User: The target is an L,D-transpeptidase from Cyanobacteriota.

Target sequence: MQLRSLLLTAALGLGALATVPVQAETSIQISLKDRYLTLLDDGQVIGKYPVAIGAPESPTPAGSYAVTKMDPQPVYHKKGKVIAPGPNNPVGVRYVAYVQIGTGEYAIHGTAWPNWVKLRAAVSLGCIRMLNSDVIQVYNRIKVGTPVVVTN

Starting binder: QIFDPEPDDQTAETVVKSLKYLIKEQKEILKELKKSGKDGDKDEIRELKKILKKAAKEAVSIFEFYPDDDDDEELLEELLEIIEEYEQ

Backbone model:
Amino acid sequence: MQLRSLLLTAALGLGALATVPVQAETSIQISLKDRYLTLLDDGQVIGKYPVAIGAPESPTPAGSYAVTKMDPQPVYHKKGKVIAPGPNNPVGVRYVAYVQIGTGEYAIHGTAWPNWVKLRAAVSLGCIRMLNSDVIQVYNRIKVGTPVVVTN
Amino acid sequence: QIFDPEPDDQTAETVVKSLKYLIKEQKEILKELKKSGKDGDKDEIRELKKILKKAAKEAVSIFEFYPDDDDDEELLEELLEIIEEYEQ
């Protein structure tokens, strides 16, 4: 005798499952051993990109994380320098944060130094550096909440 | 403070350390390729040298980006030696 009870049952049965196809969500896997970032869509690899990782003294932390912040036009601010997004910006053309540990923020971002990335060098303070063209491809397929799993 | 890096917001000190690790790692790879002596490895050695030279030039531009430090001169000389060695 409760229309509210019948409506709840019908709505849950139809509406929630119908929107599940949009849940073919991307995820990010980063191998610190191989120094590659793999982009997955519903478990299928759709991209694999070389990355630079944290130096031995400032290692990239392994763990299971998720995208927390995205900036499509990161402006670099440090030591009185203001640098527009682009190939001369230390974080390049895109910035994707995925964990805050203490006051430190770890991110996937572009670079001003593409050949360090091509060498897959362990040279950063812990962020994952990508070629600018590669980070754009990743950026366009993810959102806040996209899983980021970092393994040794 | 040690856990307050803005990742990839490097200081001159962290750049120097990172470049030392880069140079050491890549020279070791080059040594192993030269020891193999295979003809296919000659092409890989050439490409690795080319990429390493470009990475060393990028490292020099990082020093220009960050403030000067007297302790950085040894590393800058080592970077310039890498560039000169591979310029042939």
């Amino acid at each position: 005798m409760q229309l509210r009870s019948l409506l709840l049952t019908a709505a849950l049965g139809l509406g929630a499952l119908a929107t599940v196809p949009v849940q073919a969500e991307t995820s990010i896997q980063i191998s610190l051993k191989d120094r590659y970032l793999t982009l997955l869509d519903d478990g299928q690899v759709i991209g694999k990109y070389p990355v630079a990782i944290g130096a031995p003294e400032s290692p990239t932390p392994a763990g299971s994380y998720a995208v927390t912040k995205m900036d499509p036009q990161p402006v670099y601010h440090k030591k009185g320098k203001v640098i527009a997004p682009g190939p001369n910006n230390p974080v390049g053309v895109r910035y994707v944060a995925y964990v805050q540990i203490g006051t430190g923020e770890y991110a996937i971002h572009g670079t001003a130094w593409p050949n360090w990335v091509k060498l897959r060098a362990a040279v950063s303070l812990g962020c994952i550096r990508m070629l600018n063209s590669d980070v754009i491809q990743v950026y366009n397929r993810i959102k806040v909440g996209t899983p980021v799993v970092v393994t040794n | 403070q040690i856990f307050d890096p803005e990742p990839d917001d490097q200081t001159a000190e962290t750049v120097v350390k990172s470049l030392k690790y880069l140079i050491k790692e890549q020279k070791e790879i080059l040594k192993e390729l030269k020891k193999s002596g295979k003809d296919g490895d000659k092409d890989e050695i050439r490409e690795l040298k080319k990429i390493l030279k470009k990475a060393a030039k990028e490292a020099v531009s990082i020093f220009e980006f960050y403030p000067d430090d007297d302790d950085d001169e040894e590393l800058l000389e080592e970077l310039l030696e890498i560039i000169e060695e591979y310029e042939q």

Expert: All the structures and binding outcomes discussed here are computed predictions, not measurements.

User: What happens to the binder with P7F, L52I and A59R?

Expert: This mutant is predicted to bind far worse. In the starting binder, P7 rests against the target's Y106 and C127, L52 against its L119, and A59 against its W116. The mutant cannot be placed reliably, so its contacts are unknown. A long, charged arginine may not fit where alanine meets the tryptophan, but any of the substitutions could be responsible. The starting binder remains the parent sequence, on which the next mutant is built.

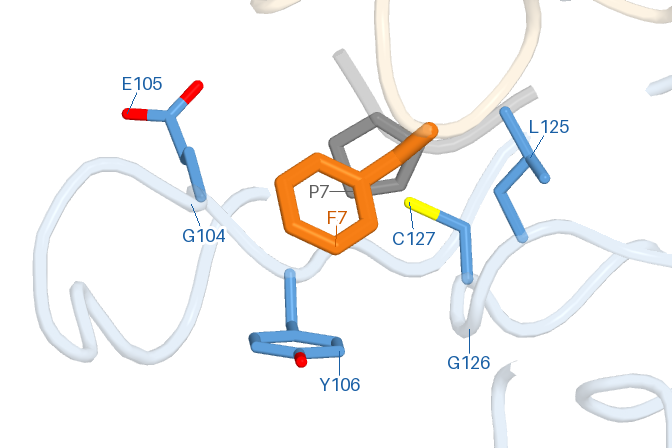
P7F, with the old side chain gray, the new one orange, and target residues including Y106 and C127 blue. Each close-up shows one of several predicted models, with close polar atoms joined by dashes; some don't hold up in repeat predictions, and the text doesn't count them.

User: What about F65V, in the second helix?

Expert: Predicted binding is weaker, so F65 stays. Its ring lies against the target's Y76, K81, I83 and P90. Valine keeps the backbone hydrogen bond to K81 but loses the packing, probably because it is too short to span this patch.

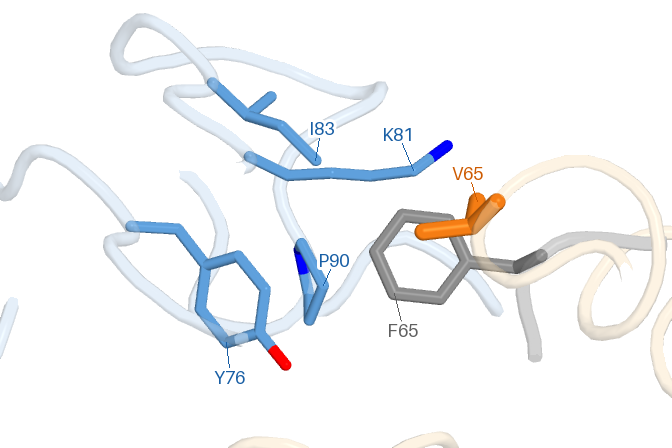
F65V beside target residues Y76, K81, I83 and P90.

User: How do E25D, E58S and I62K fare together?

Expert: Predicted affinity falls sharply, and the mutant is dropped. In the parent sequence, E25 forms a salt bridge with the target's R35, E58 hydrogen-bonds to the backbone of its N115 and W116, and I62 touches its W113 and W116. No dependable arrangement emerges for the mutant. Shorter side chains may miss their polar partners, and lysine may suit the tryptophans poorly, but these effects cannot be separated.

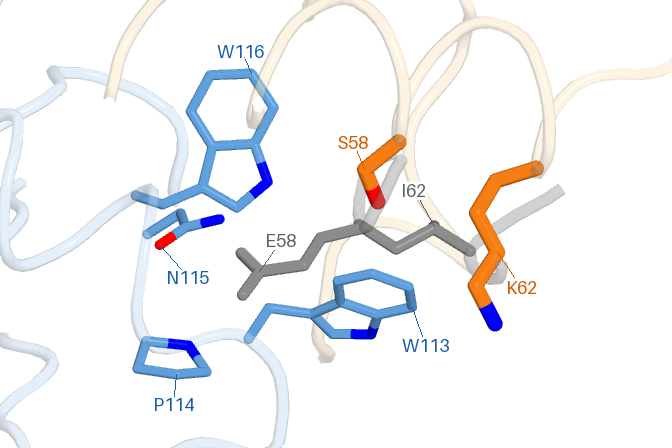
E58S and I62K with target residues W113, P114, N115 and W116.

User: And A55Y, F65V and P67E?

Expert: The mutant is predicted to bind much worse and is set aside. The binder's A55 sits against the target's N115, with a backbone hydrogen bond to W116, while the binder's P67 has no lasting partner. The mutant's placement is too uncertain to read. F65V is already unfavorable alone, and a bulky tyrosine at 55 may add crowding.

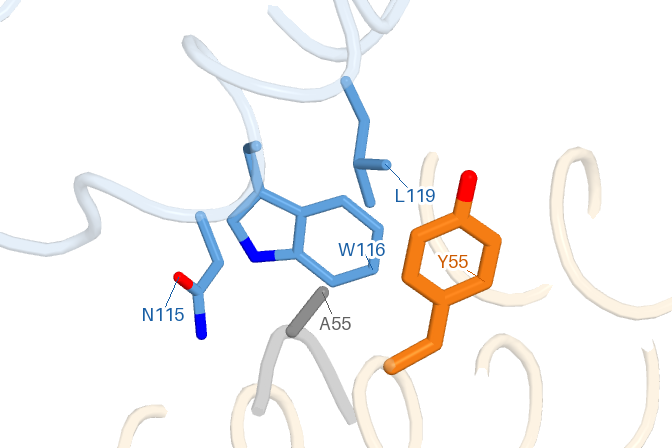
A55Y near target residues N115, W116 and L119.

User: What do P7K, Y21H and I62M do?

Expert: Predicted affinity rises, and all three enter the parent sequence. Binder position 7 trades packing on the target's Y106 and C127 for a backbone hydrogen bond to Y76. H21 keeps tyrosine's contacts with the target's P56 and E57, and M62, flexible but still nonpolar, stays on its W113 and W116. Elsewhere the binder's Q10, I51 and F65 gain contacts with the target's K78, N115 and W113 respectively, while A59 leaves W116. No single substitution can take the credit.

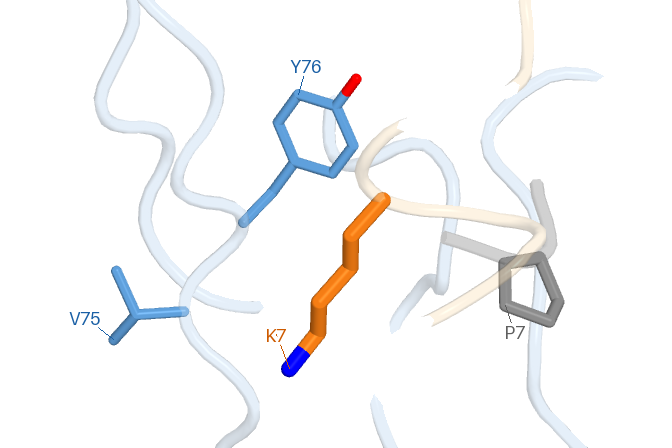
P7K with target residues V75 and Y76, the old binder overlaid on the new pose.

User: What about S18A, in the first helix?

Expert: It is predicted to bind better, and A18 is carried forward. Both residues nestle against the target's W116 and V123, but alanine gives up serine's hydrogen bond to the V123 backbone. That bond may not repay the cost of burying a hydroxyl among nonpolar groups, and alanine also generally favors a helix.

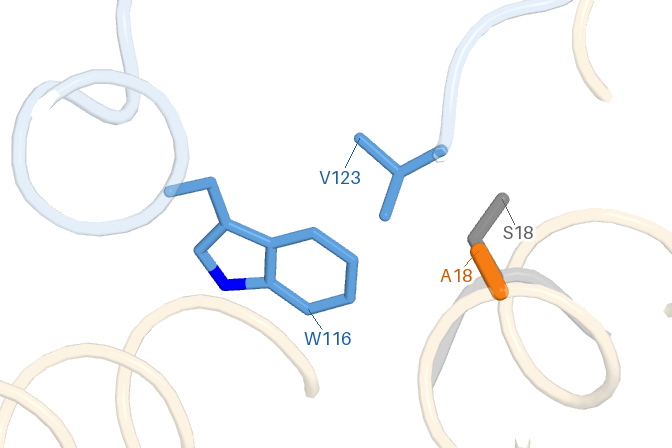
S18A beside target residues W116 and V123.

User: How does a mutant with F65D, Y66M and P67Y compare?

Expert: Predicted binding weakens, and none is kept. The binder's F65 and Y66 together cover the target's Y76, K81, I83, P90 and W113. Afterward D65 only grazes K81, M66 only grazes the target's K78, and Y67 finds no steady partner. The binder's S61 also loses its hydrogen bond to W113. Lost aromatic packing is a likely cause, consistent with F65V.

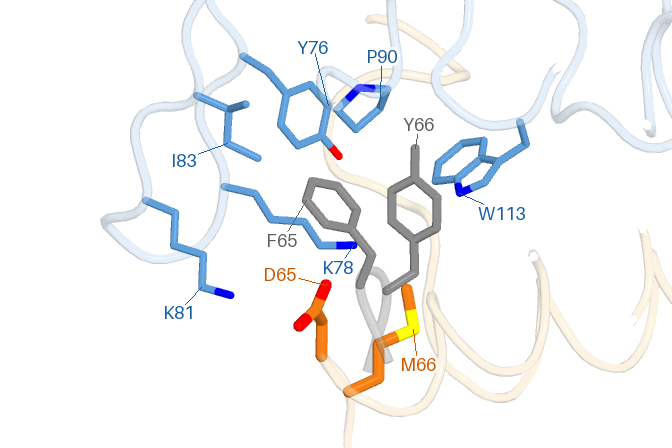
F65D and Y66M with target residues Y76, K78, K81, I83, P90 and W113.

User: What comes of I2V, L19F and P67R?

Expert: Predicted binding is stronger, making this the parent sequence. F19 lies on the target's W116 as leucine did, V2 brushes its V75 and H77, and R67 holds no steady contact. The binder's F3 gains packing on the target's K69 and D71, and K7 on its C127, although H21 lets go of the target's E57 and E58 stops packing on W116. An aromatic partner for the tryptophan or a better seated N-terminal loop could explain the gain, but neither is isolated.

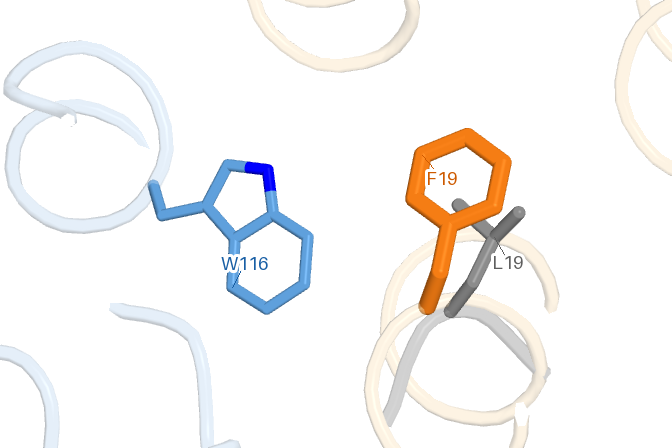
L19F next to target residue W116.

User: And D9N, Q10M and K17R?

Expert: Predicted affinity is about the same, so the parent sequence stands. N9 loses aspartate's salt bridge to the target's K78 and hydrogen bond to Y76. M10 stays against the target's L125 without glutamine's hydrogen bonds to V123 and R129, and R17 reaches its E57. The lost polar bonds may be worth little because water competes for them.

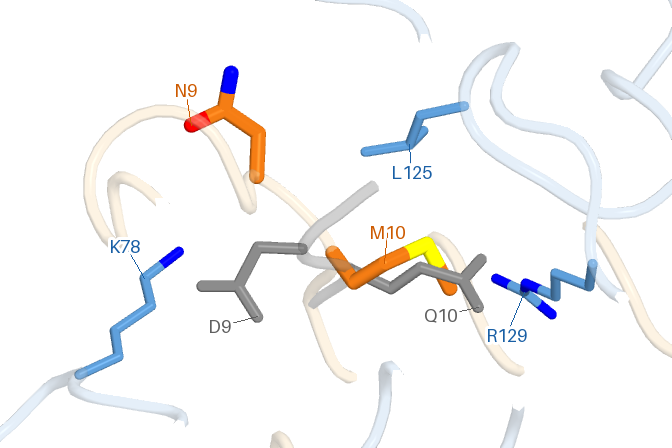
D9N and Q10M with target residues K78, L125 and R129, the old binder overlaid on the new pose.

User: What is the effect of F3Y, D4Q and V15Y?

Expert: Predicted binding is far weaker, and the mutant is discarded. Y3 moves from the target's K69 and D71 to Y76 and V91, keeping Y95, and Q4 loses a faint contact with its H77. Y15 hydrogen-bonds to the target's R129, whereas valine only skimmed W116. Meanwhile the binder's K7 comes off the target's E105 and C127, and D8 loses its hydrogen bond to the target's H109. The new tyrosines may displace this loop, though the blame cannot be divided.

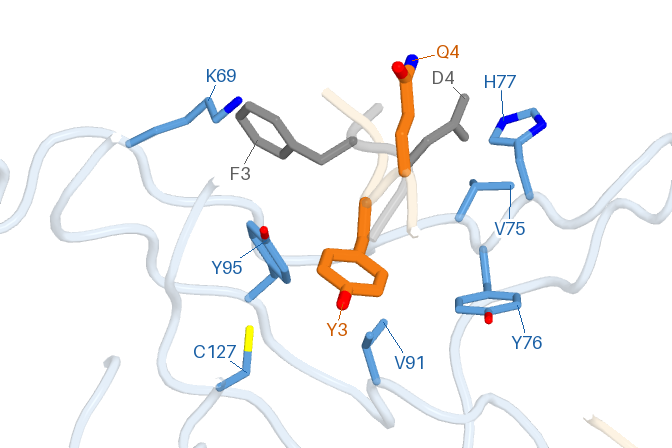
F3Y and D4Q among target residues including K69, Y76, H77, V91 and Y95.

User: Does E6T change anything?

Expert: Predicted binding holds roughly steady, and E6 is retained. This loop glutamate has no consistent partner, and threonine only just reaches the target's T103, so there seems little to gain or lose.

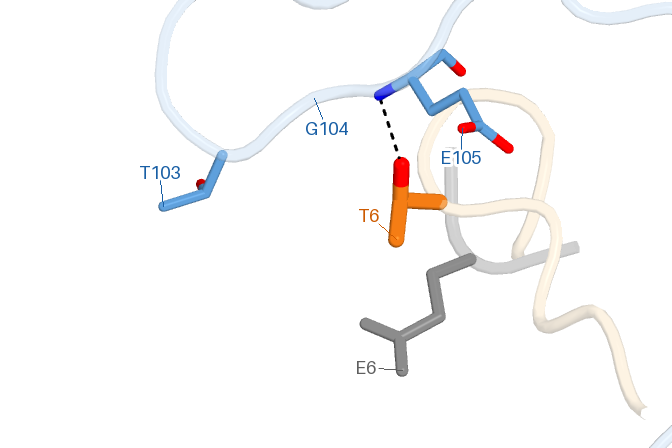
E6T near target residues T103, G104 and E105.

User: What about K17R alone?

Expert: The mutant is predicted to bind about as well as the parent sequence and is not adopted. Arginine leans on the target's E57, where lysine had no stable contact, but the added touch brings no evident benefit.

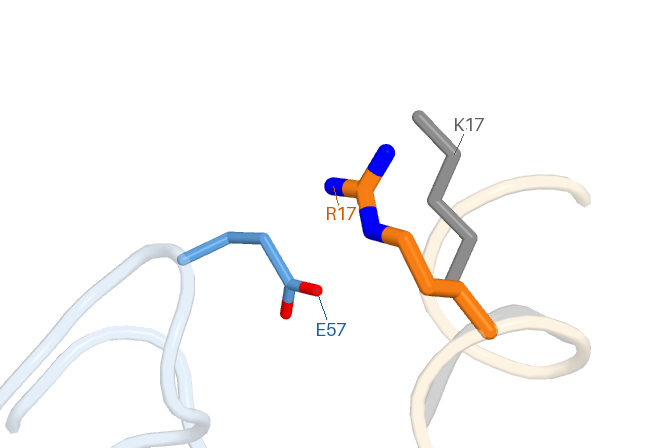
K17R beside target residue E57.

User: How about D9S, A18S and E58F?

Expert: Predicted affinity falls steeply, so all three are rejected. F58 still lies on the target's W113, P114 and N115, but cannot make glutamate's hydrogen bonds to N115 and W116. These begin a target helix, where exposed backbone NH groups typically suit a carboxylate. S9 loses the bonds to the target's Y76 and K78, and S18 regains its bond to V123, reversing a favorable substitution. Since an earlier mutant tolerates losing D9, positions 58 and 18 are the likelier causes.

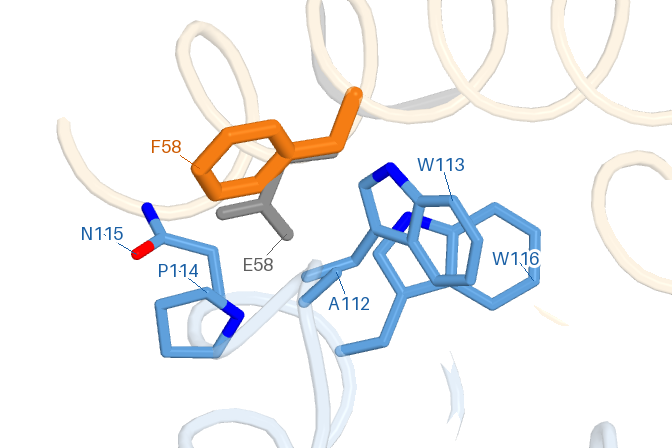
E58F with target residues A112, W113, P114, N115 and W116.

User: What happens with D8L, Q10E and F19N?

Expert: This mutant is predicted to bind worse and is not kept. The binder's D8 hydrogen-bonds to the target's H109 and L125 backbone, touches C127 and forms a salt bridge with R129; leucine merely brushes L125. E10 makes its own salt bridge to R129, and N19 still meets the target's W116, but the binder shifts and its F3 and P5 lose contacts. Removing aspartate's polar network plausibly matters, as may putting a polar amide against the tryptophan.

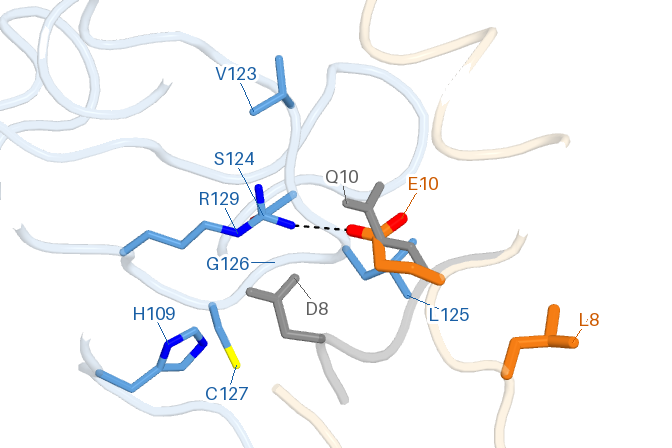
Q10E and D8L among target residues including H109, L125, C127 and R129.

User: And V2N, F3N and Q10M?

Expert: There is little change in predicted affinity, and the parent sequence stays. N2 loses light contact with the target's V75 and H77. N3 gives up the ring's packing on the target's K69, D71 and Y95, only skimming Y95 and E105. M10 remains on the target's L125 and adds a backbone hydrogen bond to K78. The binder's tip apparently contributes less than its contacts suggest.

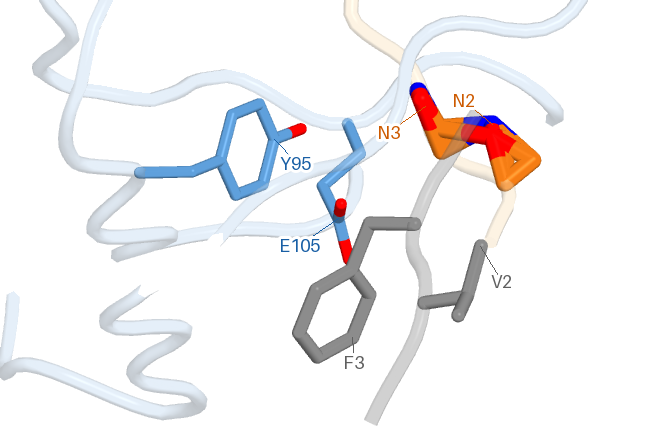
F3N and V2N with target residues Y95 and E105, the old binder overlaid on the new pose.

User: What does Q10M do by itself?

Expert: Predicted binding is essentially unchanged, so Q10 remains. Methionine preserves the packing on the target's L125 but drops the hydrogen bonds to its V123 backbone and R129. The binder's D9 and T14 also lose packing on the target's Y76 and L125 respectively. Either glutamine's bonds add little, or methionine's nonpolar surface compensates.

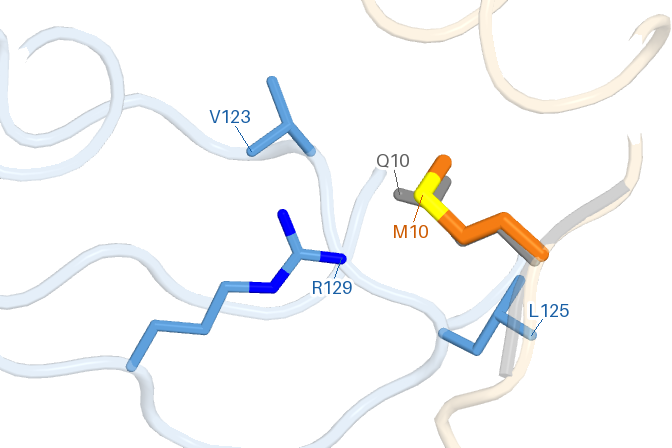
Q10M beside target residues V123, L125 and R129.

User: How do F3N, D4N and P5H fare?

Expert: The mutant is predicted to bind about equally well and is not carried forward. N3 and H5 make only glancing contacts, where F3 lay on the target's K69, D71 and Y95, and P5 on its Y76 and V91. N4 settles on the target's V75 and hydrogen-bonds to its backbone. This stretch seems able to exchange one set of contacts for another.

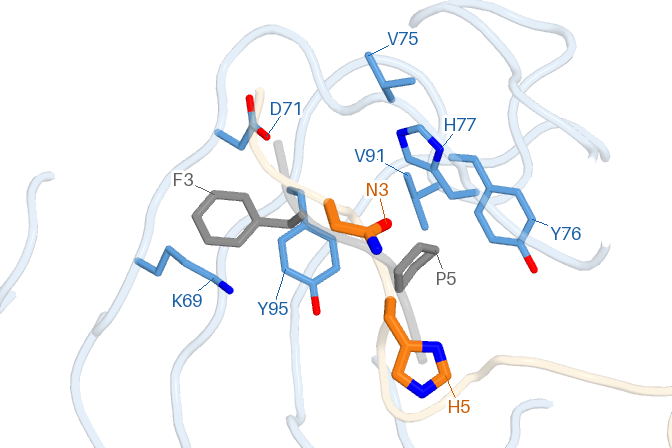
F3N and P5H among target residues including K69, D71, Y76, V91 and Y95.

User: What about I51L, in the second helix?

Expert: Predicted affinity hardly moves, and I51 stays. Both isomers touch the target's L119, with leucine swapping N115 for K118, while the binder's A55 and A59 lose packing on the target's N115 and W116. Either aliphatic shape appears adequate here.

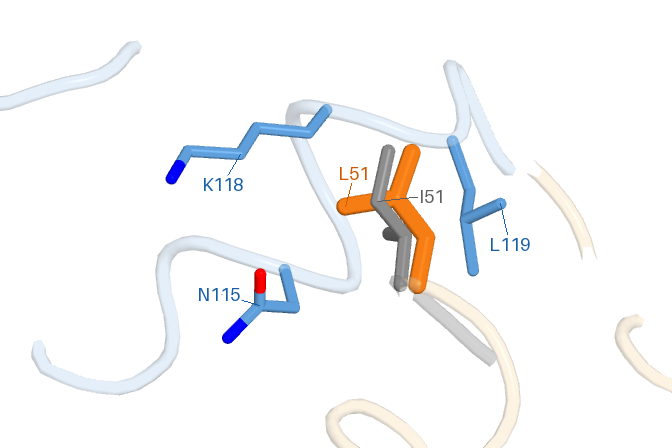
I51L with target residues N115, K118 and L119.

User: And V2H?

Expert: Predicted binding is much the same, so V2 is kept. Histidine rests on the target's H77, which valine only brushed, while the binder's F3 loses contact with the target's K69. This again suggests a tolerant N-terminus.

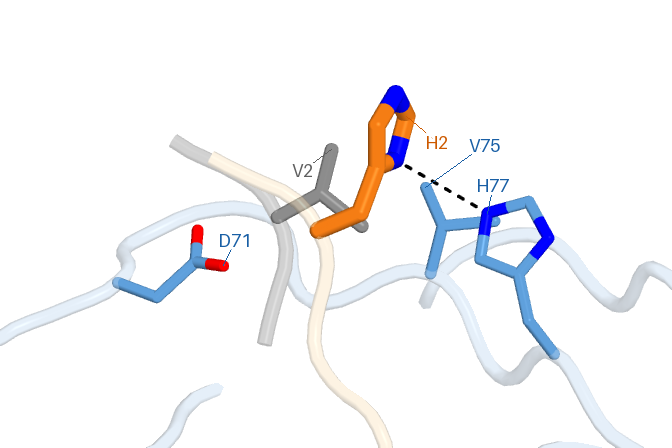
V2H near target residues D71, V75 and H77.

User: Which design comes out best overall?

Expert: The one carrying I2V, P7K, S18A, L19F, Y21H, I62M and P67R. It is predicted to bind far better than the starting binder, with a confidently modelled interface.

Final binder: QVFDPEKDDQTAETVVKAFKHLIKEQKEILKELKKSGKDGDKDEIRELKKILKKAAKEAVSMFEFYRDDDDDEELLEELLEIIEEYEQ

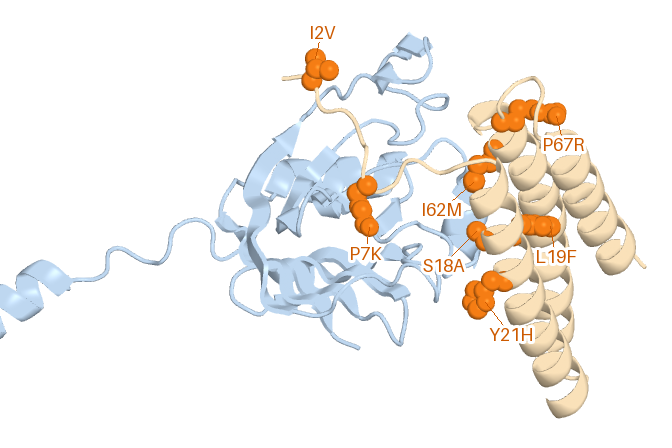
The final complex, with the target pale blue, the binder pale orange, and side chains that differ from the start as orange spheres.

User: What does this target want from a binder?

Expert: The predictions favor nonpolar cover for the target's W113, W116, L119 and V123, supplied by the binder's A18, F19, L22, I51, L52, A59 and M62, plus a large ring at 65 for the patch around the target's Y76, I83 and P90. The clearest preferences, each from a single substitution, are alanine over serine at 18 and phenylalanine over valine at 65. K7, F19, H21 and M62 are favored only as members of groups.

Combined substitutions also point, less firmly, to two acidic anchors: E58 at the target's N115 and W116 backbone, and D8 at its H109 and R129. Binder positions 2 to 6, 9, 10 and 17 tolerate some changes with little predicted effect. The predictions argue against removing the ring at 65 or either anchor and, more tentatively, against bulky residues at 15, 55 or 59 and a charge at 62.